Biochemist: The target is an archaeal MoaD/ThiS family protein: MELSIKIRAETEQEMRLRVADDVTYEQVLEELGINREEVLVLRNGVSVPDDEHVAEKGALNAEITIIRIVSRG

The starting minibinder is: QNKIEILIDIIKTVIKLISSGQLSKRKIRLVGEQWKLWYEKIMRESEFYSEKDLKEFKELYNELMNLVRRKLAQ

In silico complex, binder last:
């Protein structure tokens, strides 16, 4: 499946990422090299559990927002 | 989209997440520390932002910090 990812801090970064159909949110963070303790992960404006599969909320047009709560600046 | 507009949008979301109990106390503390730094940075650059955006940012920042303080005291 293809994900649309928005990474938000002082600046905003957008990207697309191709992942397995059974991917979890923590696996997405791992692929991006992001420490899960430094971010908030949202799907449709709502916080999601690390171990939930992305496809559980639908595989089409999956838009994920990652908000950094620790900035390395 | 400039820096203050991005931070205004993010802070509204973070306030909602903290209010709804979606963040651990550890992450709430990190939010408080990070937003204090961002607030200070924005205020040092205040001449680059509209008075409307600065007013809104200050109000949201005060709301966030009050919320963080309350949650950490529980």
């Amino acid at each position: 499946m293809e994900l649309s990812i928005k990474i938000r801090a002082e600046t905003e970064q957008e990207m697309r990422l191709r992942v397995a159909d059974d991917v979890t949110y923590e696996q997405v963070l791992e692929e991006l090299g992001i420490n899960r303790e430094e971010v908030l992960v949202l799907r449709n404006g709502v916080s999601v559990p690390d171990d939930e599969h992305v496809a559980e909320k639908g595989a089409l047009n999956a838009e994920i927002t990652i908000i950094r709560i620790v900035s390395r600046g | 989209q400039n820096k203050i507009e991005i931070l205004i949008d993010i802070i509204k979301t973070v306030i909602k997440l903290i209010s709804s109990g979606q963040l651990s106390k550890r992450k709430i503390r990190l939010v408080g520390e990070q937003w204090k730094l961002w607030y200070e940075k924005i205020m040092r650059e205040s001449e680059f932002y509209s008075e409307k955006d600065l007013k809104e940012f200050k109000e949201l920042y005060n709301e966030l910090m009050n919320l963080v303080r309350r949650k950490l005291a529980q």

Structural biologist: All structures and effects on binding here are a model's predictions, presumably reasonable, but not measurements.

Biochemist: The first trial is Lys52→Ala, in binder helix 3, where the lysine has no lasting target contact. What happens?

Structural biologist: The design is about level by the score, so the start remains the running best. Alanine makes no contact either, which probably explains the indifference.

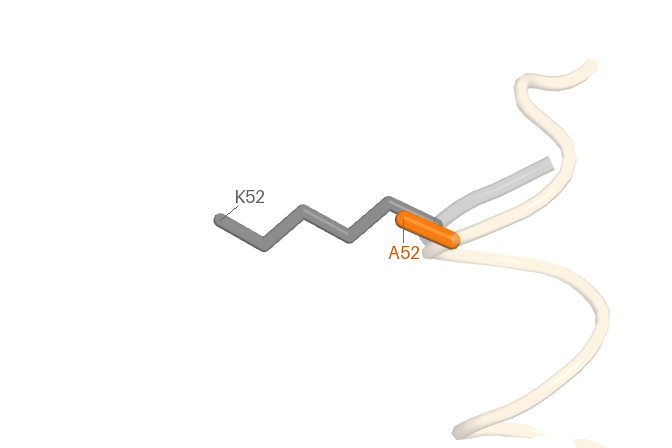
Lys52→Ala, with the old side chain gray and the new orange; target residues, blue in these close-ups, are too distant to appear. These views use one predicted model apiece and draw its polar contacts as dashes; a bond that most other predictions lack is treated as absent in the text.

Biochemist: And Lys12→Glu, at a helix 1 position also clear of the target?

Structural biologist: It is superior by the score and becomes the running best. The glutamate stays clear too, but binder Trp35 gains a hydrogen bond to the backbone of target Ile69. Any benefit seems indirect.

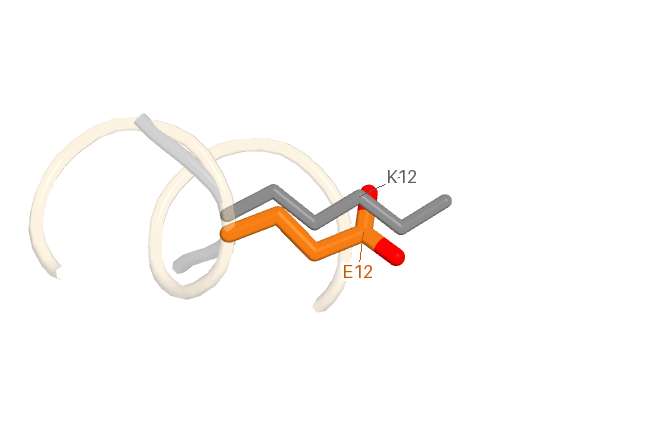
Lys12→Glu, with no target residue close enough to draw.

Biochemist: Binder Leu17, in helix 1, rests against target Leu42. What does Leu17→Ala do?

Structural biologist: By the score it is far inferior, and the binder can no longer be placed reliably. Alanine is probably too short to maintain that hydrophobic contact.

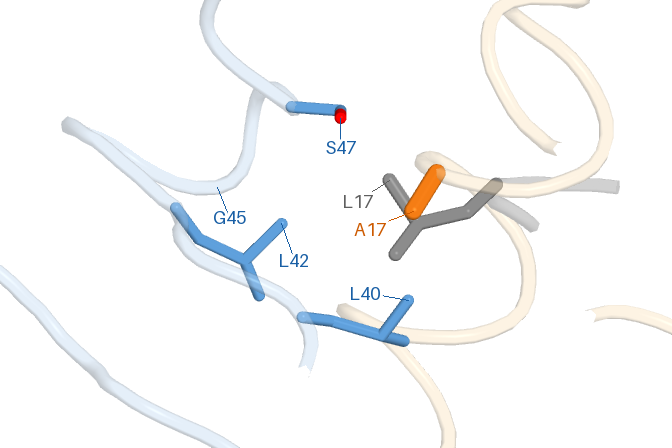
Leu17→Ala beside target Leu40, Leu42, Gly45 and Ser47.

Biochemist: What about Gln34→Arg with Glu40→Ala, in helix 2? The glutamine touches target Val70, while the glutamate has no regular partner.

Structural biologist: The pair is inferior by the score. Arginine still touches Val70 and alanine finds no partner, so the contacts explain little, and neither substitution can be singled out.

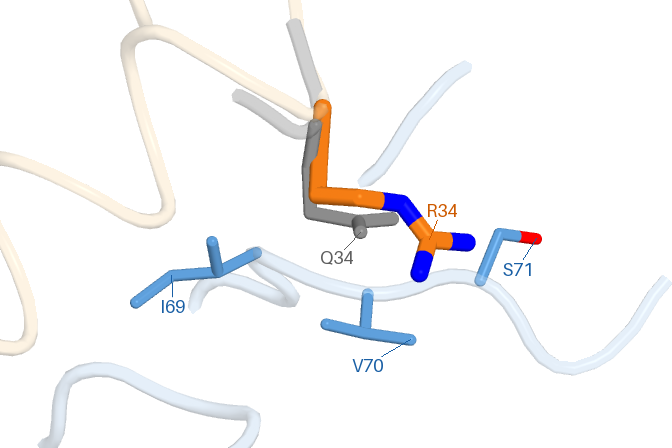
Gln34→Arg near target Ile69, Val70 and Ser71.

Biochemist: Ile6, in binder helix 1, lies along target Glu10, Thr11 and Glu12. How does Ile6→Met fare?

Structural biologist: It comes out far inferior by the score. Methionine keeps only the Glu12 contact, and binder Trp35 loses its hydrogen bond. An unbranched, flexible chain may fill this spot poorly.

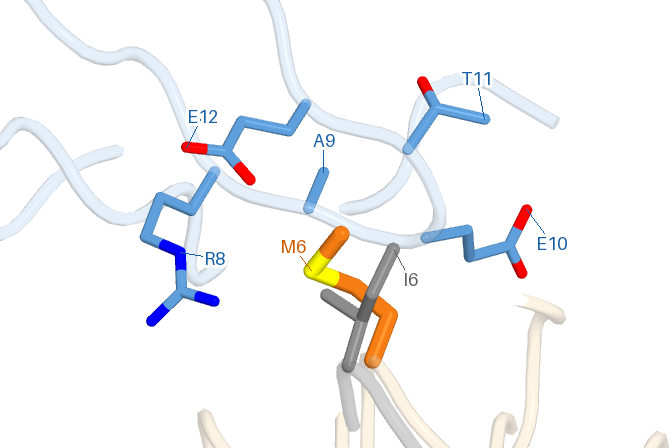
Ile6→Met beside target Arg8 through Glu12.

Biochemist: And Val31→Met, where the helix 2 valine meets target Ile69?

Structural biologist: That design is far inferior by the score. Methionine still reaches Ile69, but binder Leu30 loses target Ile69 and Val70, and Trp35 its hydrogen bond. The longer chain may push its neighbours away.

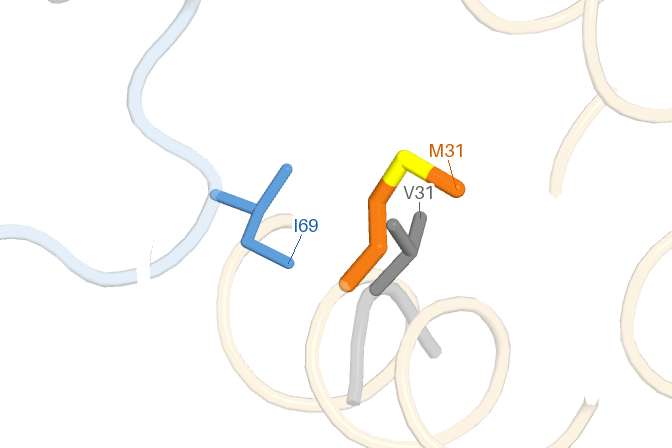
Val31→Met next to target Ile69.

Biochemist: What does Ile6→Leu do to the isoleucine's contact with target Glu10 through Glu12?

Structural biologist: The result is superior by the score, and Leu6 joins Glu12 in the running best. Leucine touches target Thr11 and Glu12 but not Glu10, so the gain may reflect shape, or leucine's greater helix preference.

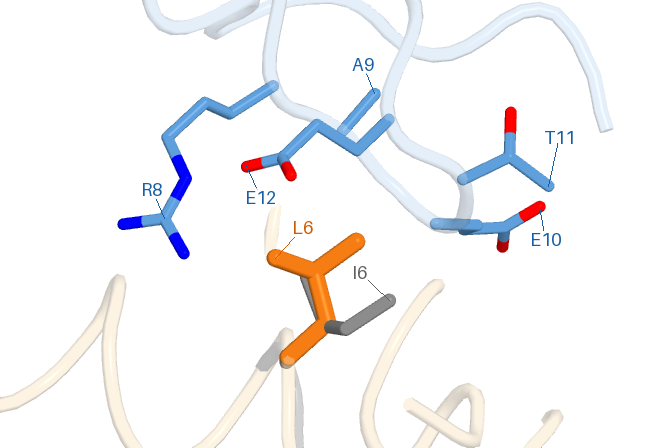
Ile6→Leu alongside target Arg8 through Glu12.

Biochemist: Arg26, in binder helix 2, forms a salt bridge with target Glu37. What comes of Arg26→Leu?

Structural biologist: By the score, an inferior design. Leucine only grazes Glu37, and binder Trp35 loses its contacts. Removing the charge pairing is the likely cost.

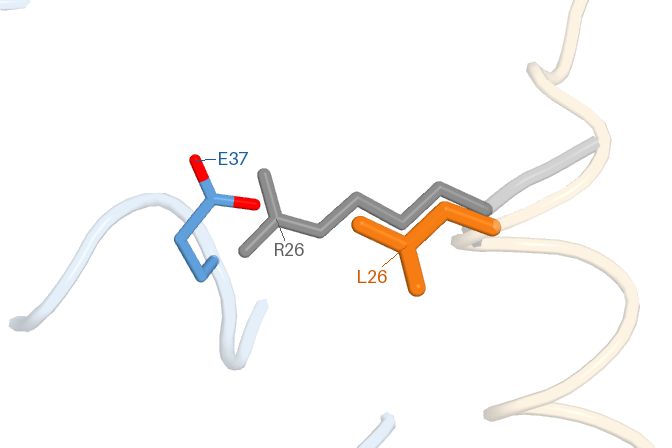
Arg26→Leu near target Glu37.

Biochemist: Binder Trp35, in helix 2, covers target Ile67 and Ile69 and hydrogen-bonds to the Ile69 backbone. What about Trp35→Asp?

Structural biologist: It proves far inferior by the score. Aspartate makes no lasting contact, and binder Trp38 loses target Ser71. A small charged group probably suits this hydrophobic patch badly, and may also weaken the helix.

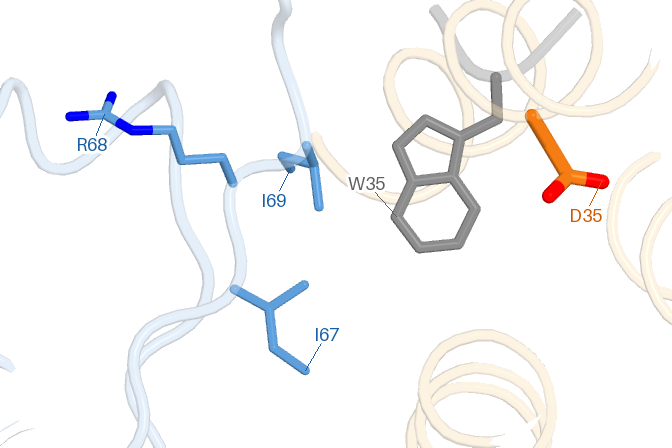
Trp35→Asp beside target Ile67, Arg68 and Ile69.

Biochemist: And Leu23→His, in the loop after binder helix 1, where leucine sits against target Leu40?

Structural biologist: Far inferior by the score, with no dependable placement of the binder. A rigid, polar ring is presumably a poor replacement in a leucine-to-leucine contact.

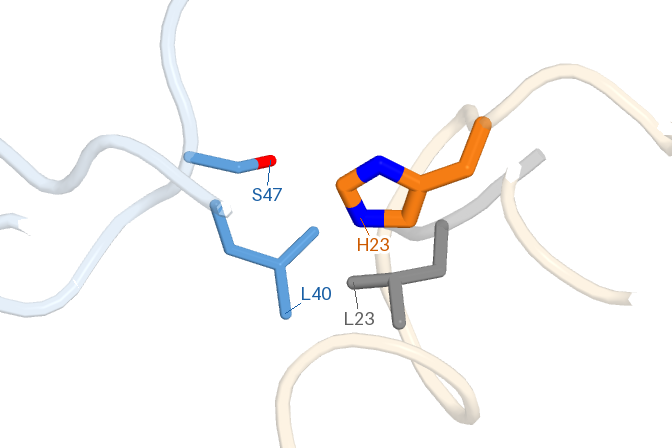
Leu23→His near target Leu40 and Ser47.

Biochemist: Binder Leu6 touches target Thr11 and Glu12. How does Leu6→Phe compare?

Structural biologist: This design is far inferior by the score, and its position on the target is uncertain. The ring may be too bulky. Together with methionine, that suggests a need for a compact, branched side chain.

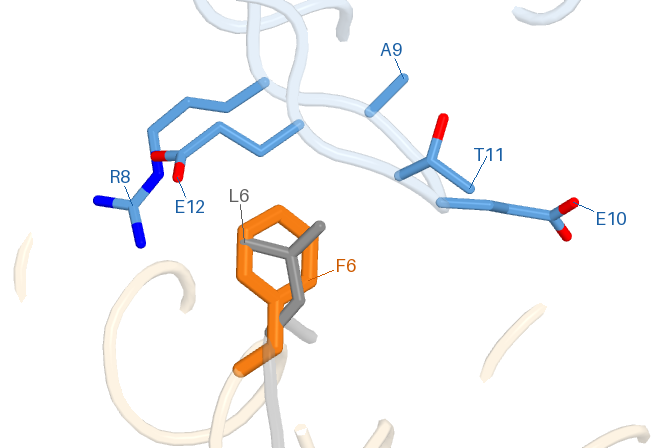
Leu6→Phe beside target Arg8 through Glu12.

Biochemist: What about Lys3→Glu, early in binder helix 1, where lysine lies against target Glu10?

Structural biologist: The substitution is inferior by the score. Glutamate still touches Glu10, while binder Trp35 loses its contacts. Repulsion between the neighbouring acids is a plausible cause.

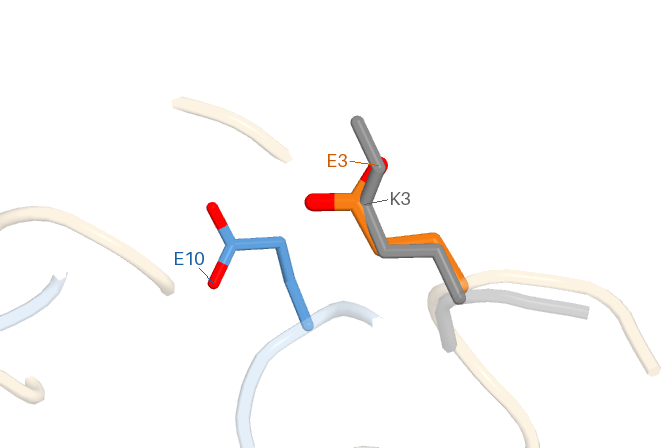
Lys3→Glu next to target Glu10.

Biochemist: Lys27, in binder helix 2, hydrogen-bonds to the backbone of target Arg36 and Val39 and touches Glu37 and Ile69. What happens with Lys27→Arg?

Structural biologist: By the score it is far inferior. Arginine keeps the hydrogen bonds but loses Glu37 and Ile69, and binder Leu30 and Trp35 shed contacts. Charge alone seems insufficient, as the broader tip may not fit.

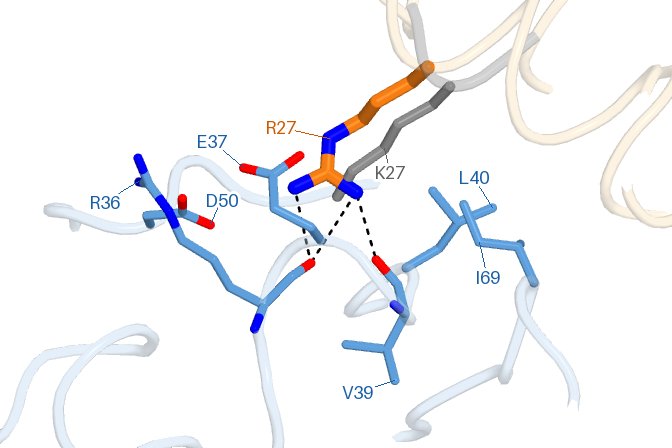
Lys27→Arg among target Arg36, Glu37, Val39, Leu40, Asp50 and Ile69.

Biochemist: And Gln22→Met, where the binder's loop glutamine hydrogen-bonds to the backbone of target Ser47?

Structural biologist: That is far inferior by the score. Methionine touches target Val46 and Ser47, and contacts shift elsewhere, but its side chain cannot donate that hydrogen bond, which probably helps position the loop.

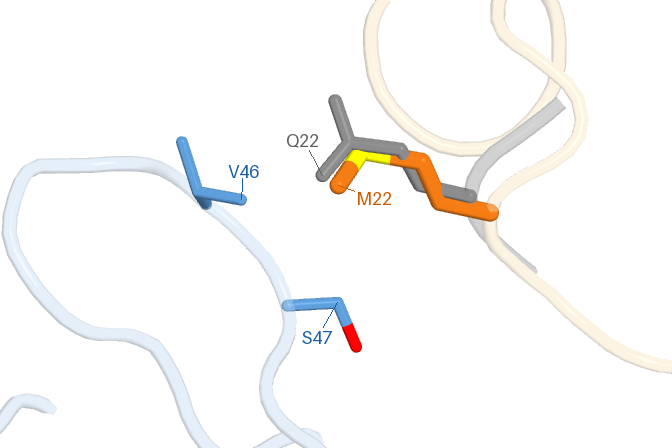
Gln22→Met beside target Val46 and Ser47.

Biochemist: Lys41, in binder helix 2, makes a salt bridge with target Glu10 and a hydrogen bond to the Gly73 backbone. What does Lys41→Arg change?

Structural biologist: It is roughly even by the score, and the running best stands. Arginine keeps the salt bridge but not the Gly73 bond, which therefore seems dispensable.

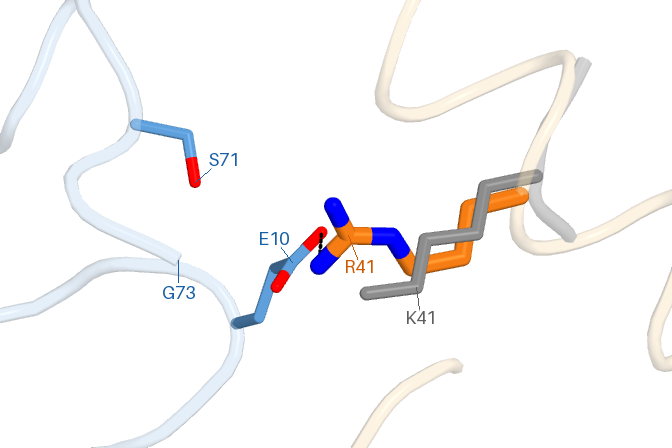
Lys41→Arg near target Glu10, Ser71 and Gly73.

Biochemist: What about Leu6→Ile with Lys41→Ser? The leucine touches target Thr11 and Glu12, and the lysine holds target Glu10 and Gly73.

Structural biologist: By the score the pair is about equal to the running best, and is not kept. Isoleucine regains Glu10, while serine has no steady partner. The salt bridge looks optional, though the paired substitutions blur their separate effects.

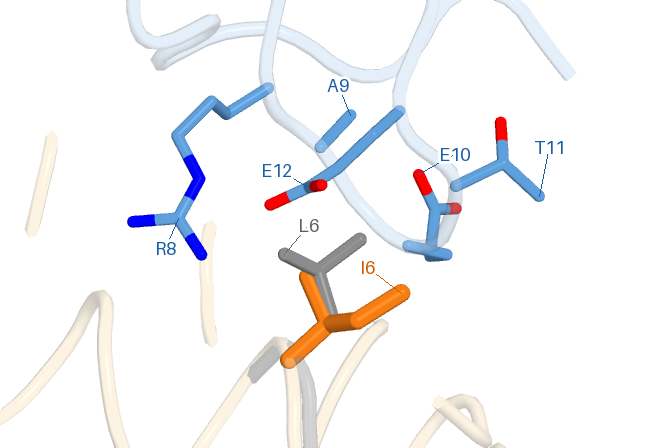
Leu6→Ile alongside target Arg8 through Glu12.

Biochemist: And Leu17→Phe, at the binder leucine resting against target Leu42?

Structural biologist: The design is far inferior by the score. The ring reaches target Leu42, Val46 and Ser47, but binder Gln22 loses its hydrogen bond to Ser47. With alanine also faring badly, this site seems to need leucine's size.

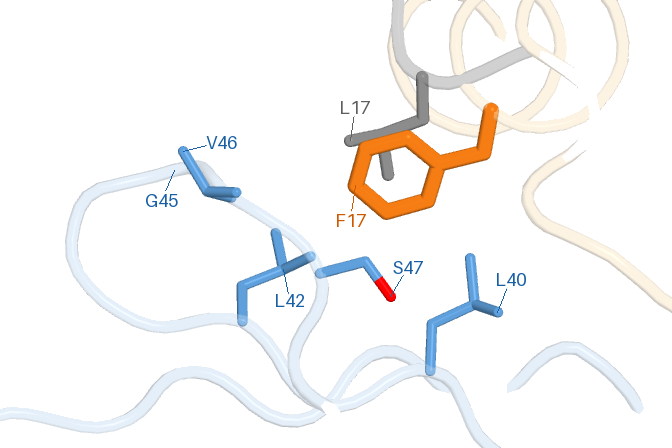
Leu17→Phe among target Leu40, Leu42, Gly45, Val46 and Ser47.

Biochemist: What of Ile11→Ala in helix 1 with Tyr39→Arg in helix 2? Neither original residue steadily touches the target.

Structural biologist: Together they are superior by the score and enter the running best. Neither new residue makes a lasting contact. Binder Thr13 gains target Ile67, and Gln34 meets Ser71 and bonds to its backbone, while Trp35 lets go of Ile67 and Ile69. The helices may settle differently, but neither substitution can take the credit alone.

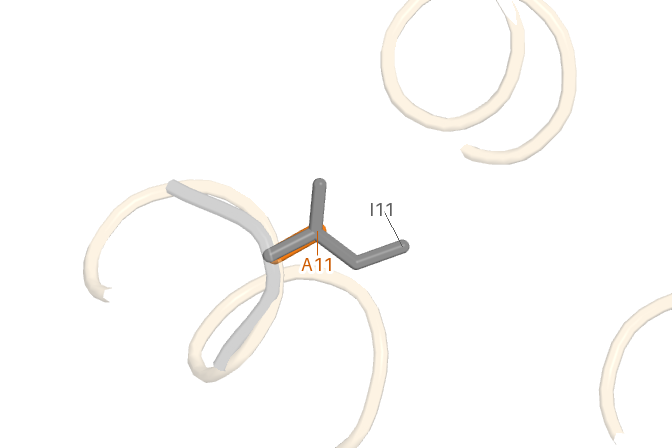
Ile11→Ala, with no target residue near enough to show.

Biochemist: Which design is best overall?

Structural biologist: The one carrying Ile6→Leu, Ile11→Ala, Lys12→Glu and Tyr39→Arg. It is far superior to the start by the score, with a confidently predicted interface: QNKIELLIDIAETVIKLISSGQLSKRKIRLVGEQWKLWREKIMRESEFYSEKDLKEFKELYNELMNLVRRKLAQ

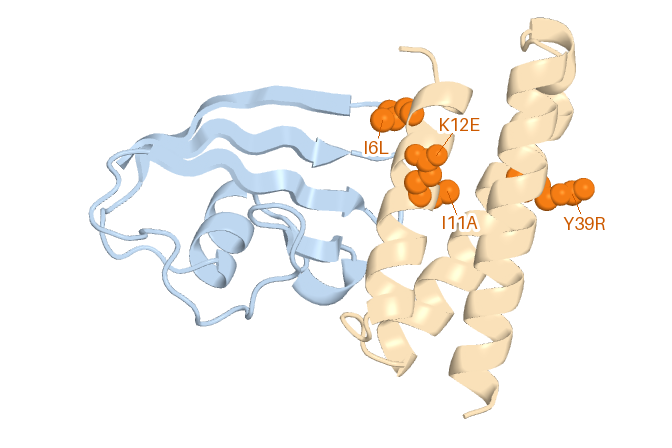
The final complex, with the target pale blue, the binder pale orange and side chains that differ from the start as orange spheres.

Biochemist: So what does this target want from a binder?

Structural biologist: The predictions favor closely sized hydrophobic side chains: binder Leu6 along target Ala9 through Glu12, Leu17 against Leu42, Leu23 against Leu40, and Val31 against Ile69. They also favor specific polar partners: binder Gln22 for the target Ser47 backbone, Lys27 for the Arg36 and Val39 backbone, and Arg26 for Glu37. Binder Asp9 pairs with target Arg8, and Ile10, Thr13, Leu30, Gln34 and Trp38 extend the interface, though none was varied alone.

Binder position 41 appears tolerant, and positions outside the interface can help indirectly. Tryptophan is favored over aspartate at 35, even though its target contacts fade in the final design. In the binder, the predictions argue against methionine at 6, 22 or 31, phenylalanine at 6 or 17, alanine at 17, histidine at 23, leucine at 26, arginine at 27, and an acid at 3 facing target Glu10.